The target was a DUF2845 domain-containing protein from Lysobacter.

Target sequence: MFAFTLLAASSAQAAESYAFGNRVLTVGDTAGKLVELAGSPVHKEPVENKFGAHEAERWEFRRDDKTLLVTIRDGKVYQIDEVY

Starting nanobody, numbered sequentially: QVQLVESGGGLVQPGGSLRLSCVASGFSFSSGPGYYTGWFRQAPGKEREGLSRISSVDGSDTSYSDSVKGRFTISRDNAKNTVYLQMNSLKPEDTAVYYCARMRQIGSGIFLIQYWGQGTQVTVSS

Computed backbone of the complex, before any changes:
């Protein structure tokens, strides 16, 4: 169980949207749209389930002094977290 | 219960003006550093696009997309818990459903959209 799955299942934010400039990225949009809006990630790290299978990727994007961690599952945006 | 309700849409001739209102209930537009209210629009067959935003704390941080800069003005009235979009020199290309949104900044130029309004239709007909 990914912790991000529980966060994405939150009823208050089940279909979260984000503005990147004047464009809107919604959870469930393709990773291609994310790259178009946010540029290439500086780092990608696989996320494995408890059996060692690759289920998702965590992509890192740096903006000023902040880092965004975007979880990609099945080629789609699953969750966005901010880290500072 | 949190709600955003847009109003003021309608049919207008090219060159005309409209003023949209976004009234919040269940929270205050004036609360919270790092929060913004934004206006967006979506024309049929197009992606929703951001037009303008205004900061919640002091209202002095405003931004406009190039497509509306100089024609649209965002403002707020905290006593009425309302944000406005004054739209002047309207063009047929401005025809869309207009939405307001409550947003929190999470990066430079990046905002988490917490709440969407239901939308109000604006039609600019030649």
């Amino acid at each position: 169980m990914f912790a991000f799955t529980l966060l994405a299942a939150s009823s208050a934010q089940a279909a979260e949207s984000y503005a990147f400039g004047n464009r809107v990225l919604t959870v469930g949009d393709t990773a291609g749209k994310l790259v178009e809006l946010a540029g290439s990630p500086v780092h990608k790290e696989p996320v494995e389930n408890k059996f060692g299978a690759h289920e998702a990727e965590r992509w890192e994007f740096r903006r000023d002094d902040k880092t965004l961690l975007v979880t990609i599952r099945d080629g789609k945006v699953y969750q966005i977290d901010e880290v500072y | 219960q949190v709600q955003l309700v847009e109003s003021g849409g309608g049919l207008v001739q090219p060159g005309g003006s409209l003023r949209l209102s976004c009234v919040a209930s269940g929270f205050s537009f004036s609360s919270g550093p790092g929060y913004y209210t934004g206006w967006f629009r979506q024309a049929p067959g197009k992606e929703r696009e951001g037009l303008s935003r205004i900061s919640s704390v002091d209202g002095s941080d405003t931004s406009y997309s190039d497509s509306v800069k100089g024609r649209f003005t965002i403002s707020r009235d905290n006593a009425k818990n309302t944000v406005y979009l004054q739209m002047n020199s309207l063009k047929p290309e401005d025809t869309a459903v207009y939405y307001c949104a409550r947003m929190r900044q999470i990066g430079s130029g990046i905002f988490l959209i917490q709440y969407w309004g239901q939308g109000t239709q604006v039609t600019v007909s030649s």

All structures and binding outcomes described here were predicted by computation rather than measured.

With Q114A, in the nanobody's CDR3, predicted binding stayed level. Neither glutamine nor alanine made a lasting contact with the target, so shortening the side chain apparently cost nothing. The starting design remained the template, the best design so far and the basis for the next variant.

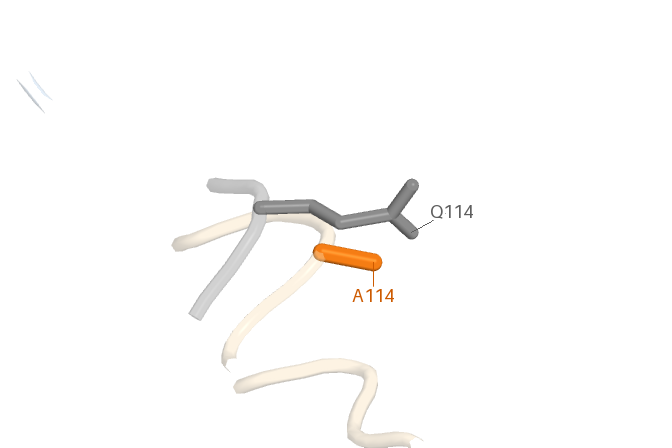
Q114A, with no target residue near enough to draw; close-ups show the old side chain in gray, the new one in orange and target residues in blue. The close-ups each come from a single predicted structure, whose polar contacts are dashed; the text counts only contacts that most of the models share.

Carrying G107S, also in CDR3, the binder was predicted to attach more firmly. Glycine had no steady partner, whereas serine rested against target R63. This added contact may explain the gain, although binder I113 lost its contact with target Y18. G107S entered the template.

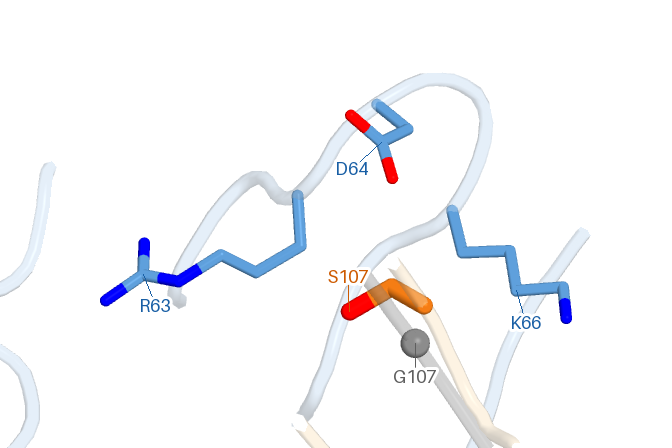
G107S with target R63, D64 and K66.

Modelled binding after the neighboring mutation S108G remained comparable. Serine and glycine alike only grazed target D64, suggesting that the side chain contributed little. The template kept S108.

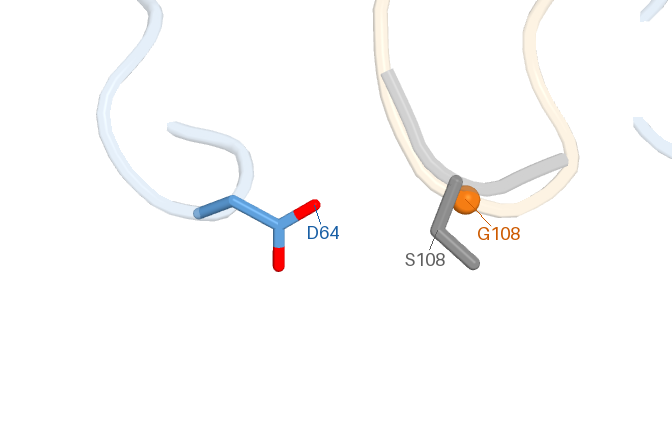
S108G with target D64.

In terms of predicted binding, R104Y in CDR3 was neither a gain nor a loss. Arginine had formed a salt bridge with target E82, while tyrosine found no stable contact, and binder I113 regained its packing against target Y18. Either the bridge was worth little, as is common for exposed ion pairs, or the recovered packing offset its loss. R104 was retained.

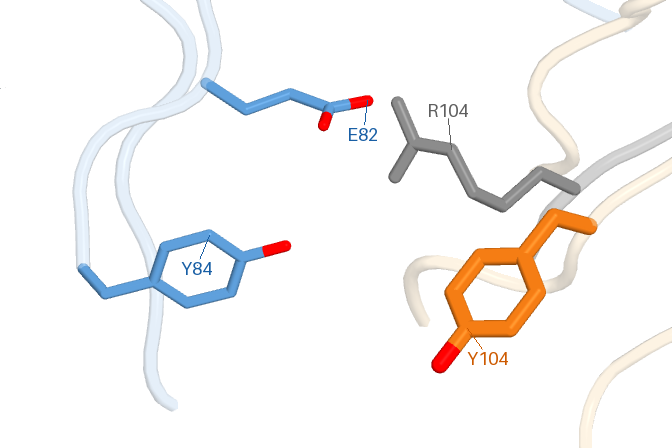
R104Y with target E82 and Y84.

Given Q105V in CDR3, computed binding held steady. Both the polar glutamine and the nonpolar valine merely brushed target K66, and the template was unchanged.

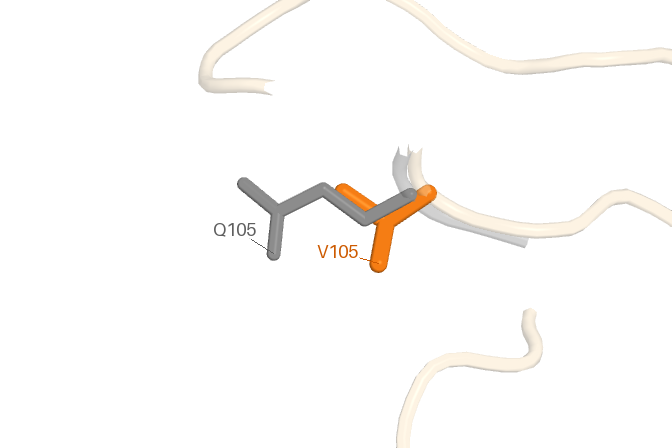
Q105V, with no target residue near enough to draw.

The variant carrying both S108Y and I113K in CDR3 was expected to attach far less firmly, and it could not be placed reliably on the target. In the template, S108 lay at the fringe of the interface, but I113 made a main-chain hydrogen bond with target S17 and packed against S17, A19 and V24. A charged lysine would plausibly suit this largely nonpolar patch poorly, although the bulky tyrosine could also have been responsible. Neither mutation was kept.

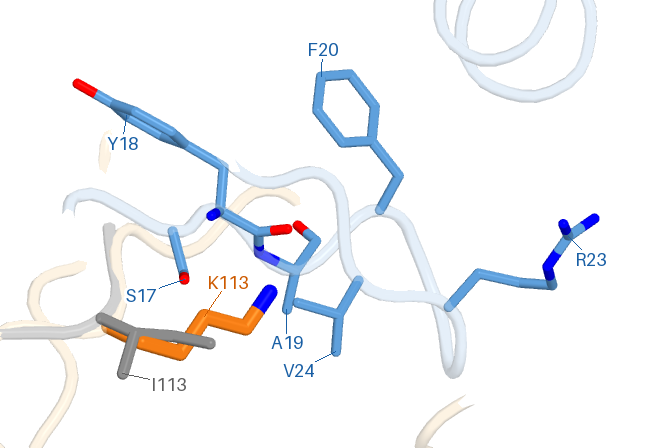
I113K, overlaid on the template's pose, with target S17, Y18, A19 and V24.

Predicted binding improved after G109D in CDR3. Both residues made the same backbone hydrogen bond with target G21, so the contacts did not explain the gain. Attraction between the aspartate and nearby target R63 was conceivable, but no salt bridge appeared. G109D joined G107S in the template.

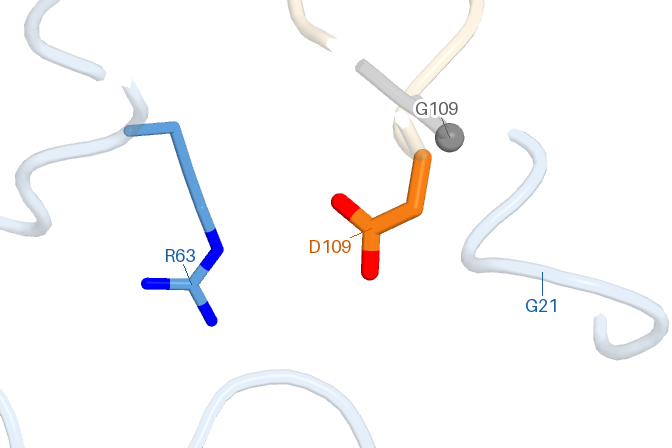
G109D with target G21 and R63.

Combining R53Q in CDR2 with I113R was a large step backward in predicted binding, and no dependable model of the complex emerged. Binder R53 had made no steady contact, whereas I113 had lain against target S17, A19 and V24. Both variants with a long, positive side chain at 113 had thus fared badly, which implicated that position, though neither tested it alone. The template stood.

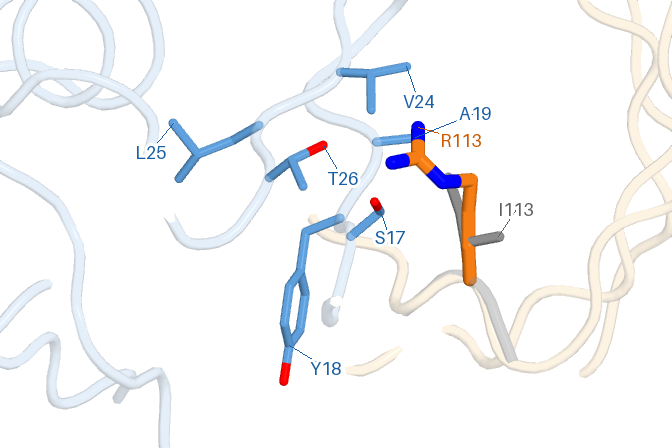
I113R, overlaid on the template's pose, with target S17, Y18, A19 and V24.

With I110L in CDR3, modelled binding stayed level. Isoleucine packed against target F20, R63 and L68, and leucine kept these partners while adding Y18. Binder I106 also gained contacts with target K66, as did binder S107 with target D64. The two similar hydrophobic residues appeared interchangeable despite the extra contacts, and I110 stayed.

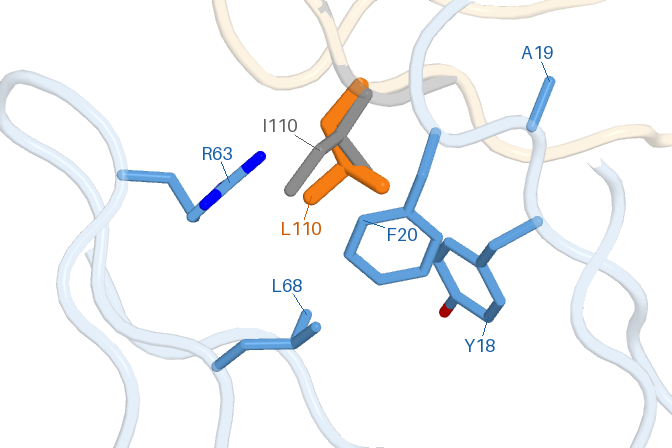
I110L with target Y18, F20, R63 and L68.

Carrying S108G and L112A together in CDR3, the binder was predicted to hold the target more firmly. Position 108 lost a backbone hydrogen bond that it made to target D64 in this template, while alanine at 112 still touched target Y18, as leucine had. Elsewhere in the loop, S107 gained a hydrogen bond to target D64, I106 packed against target K66, and D109 against target G21. Binder I113 lost contact with target A19 and V24.

A smaller residue at 112 may have let the loop settle differently. However, S108G had been neutral only in an earlier template, so the credit could not be assigned to L112A alone. Both mutations were carried forward.

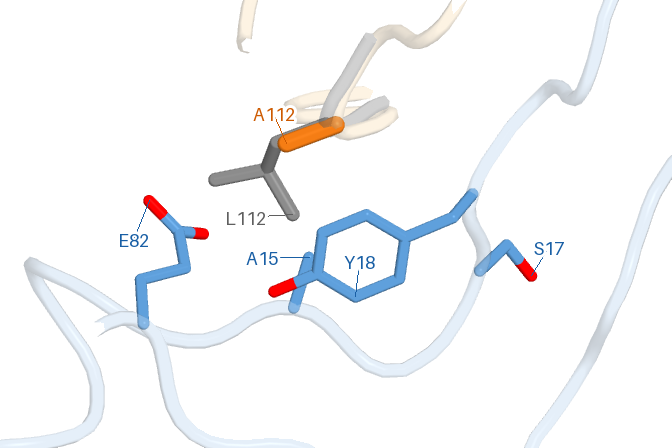
L112A with target A15, S17, Y18 and E82.

Computed binding after S107H remained comparable. Histidine preserved serine's packing against target R63 and its hydrogen bond to D64, and added packing against D64. The small serine seemed already to supply what was useful here, and it was retained.

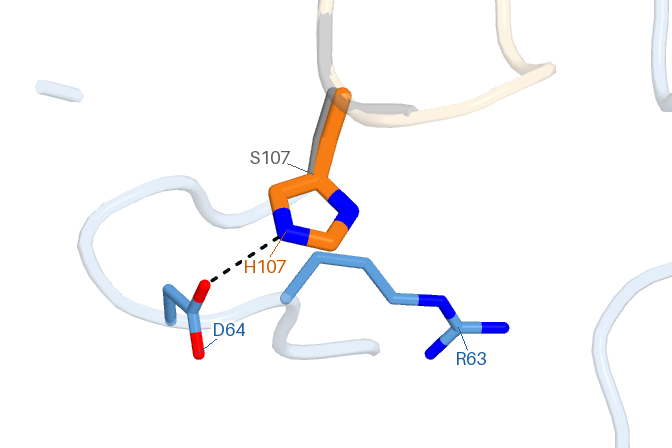
S107H with target R63 and D64.

For predicted binding, I106E in CDR3 was a large step backward from the template. Isoleucine had fitted against target Y18, K66 and E82. Glutamate gained a backbone hydrogen bond to K66 but no longer packed against it or Y18, and it brought a negative charge close to E82. Repulsion and lost nonpolar contact were the likely causes, and the mutation was discarded.

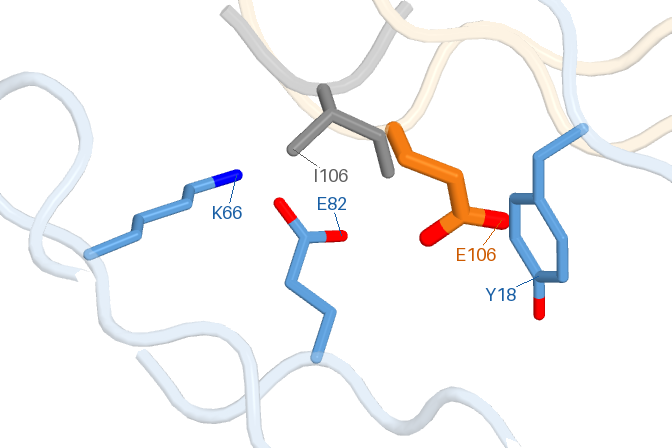
I106E with target Y18, K66 and E82.

Given I110Y, modelled binding dropped. Tyrosine still lay against target F20 and R63 and even added a hydrogen bond to R63, so the contacts alone did not account for the loss. Since leucine had been tolerated, the site may prefer an aliphatic side chain to a larger, polar-tipped ring. The template kept I110.

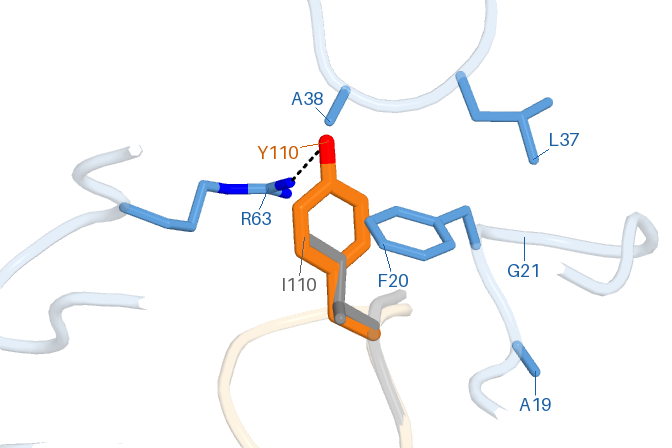
I110Y with target F20, L37, A38 and R63.

With I106D, the binder was expected to attach far less firmly. Aspartate packed against target Y18, R63 and K66 and formed salt bridges with the latter two, yet it too sat close to target E82. Binder S107 lost its hydrogen bond to target D64, while binder I110 and W116 gained contacts with target Y18 and S17, respectively. Both acidic replacements suggested that exchanging a hydrophobic residue for a negative charge beside E82 cost more than new polar contacts could repay. I106 was retained.

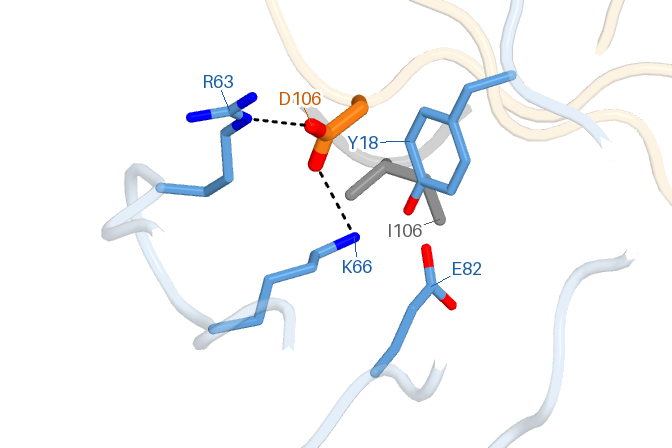
I106D with target Y18, R63, K66 and E82.

I106Y was neither a gain nor a loss in predicted binding. Tyrosine gave up target Y18 but packed against target K66, L68, E82 and Y84, with hydrogen bonds to K66 and the backbone of T67. That so large a residue was tolerated pointed to charge, more than shape, as the trouble with the acids. The template was unchanged.

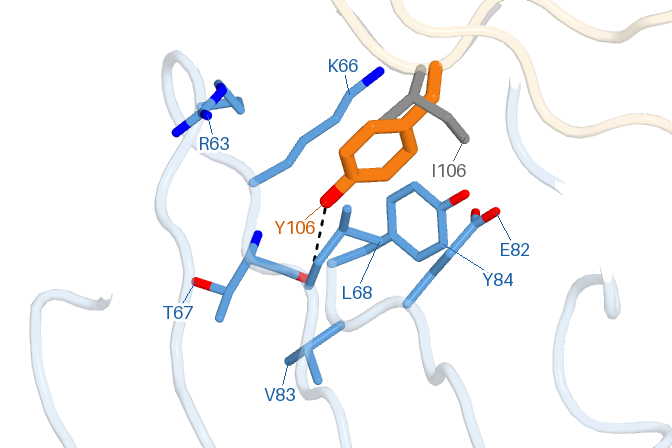
I106Y with target K66, T67, L68, E82 and Y84.

With F111Y in CDR3, computed binding stayed level. The main-chain hydrogen bond to target A19 persisted, and tyrosine added packing against that residue without evident benefit. The mutation was not adopted.

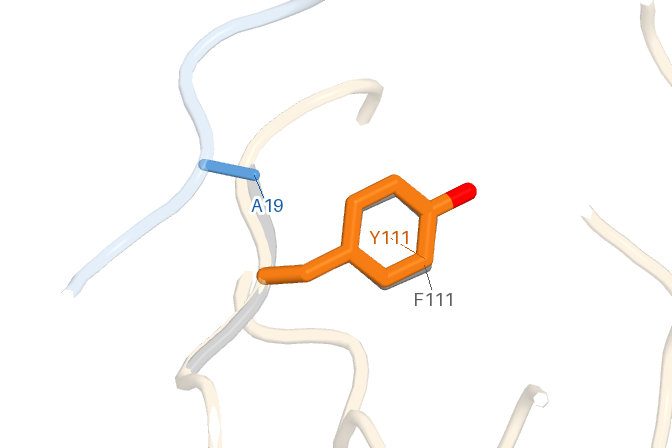
F111Y with target A19.

The best design overall carried G107S, S108G, G109D and L112A. It was predicted to bind far better than the starting nanobody, through a confidently modelled interface.

Final sequence: QVQLVESGGGLVQPGGSLRLSCVASGFSFSSGPGYYTGWFRQAPGKEREGLSRISSVDGSDTSYSDSVKGRFTISRDNAKNTVYLQMNSLKPEDTAVYYCARMRQISGDIFAIQYWGQGTQVTVSS

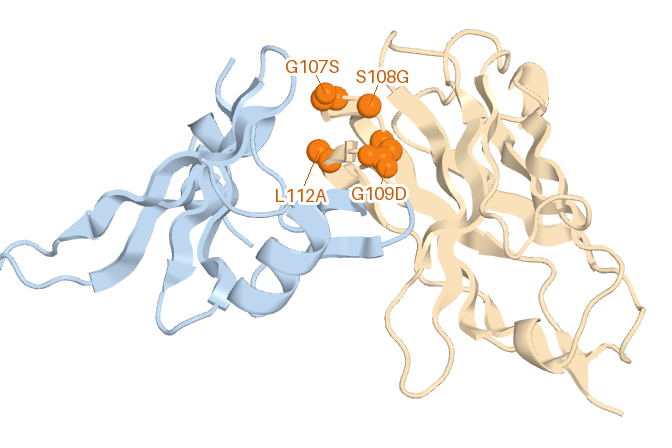
The final complex, with the target in pale blue, the binder in pale orange and the side chains that differ from the start as orange spheres.

Taken together, the predictions favored a CDR3 that paired its backbone with the target's, joining binder positions 109, 111 and 113 to target G21, A19 and S17. Framework contacts, never varied, completed the interface: F40 against target A19 and V24, W116 against target S17 and V24, E47 in salt bridges with target R23 and K33, and G50 hydrogen-bonded to the backbone of target N22.

Within the loop, the models favored an uncharged residue with ample nonpolar surface at 106, serine or histidine at 107 to meet target R63 and D64, aspartate at 109, and isoleucine or leucine at 110 against target F20. They also favored glycine at 108 paired with alanine at 112, and keeping isoleucine at 113. Either phenylalanine or tyrosine served at 111, and the salt bridge from binder R104 appeared dispensable. The changes to avoid were an acid at 106, tyrosine at 110 and, on the evidence of double mutations only, a positive charge at 113.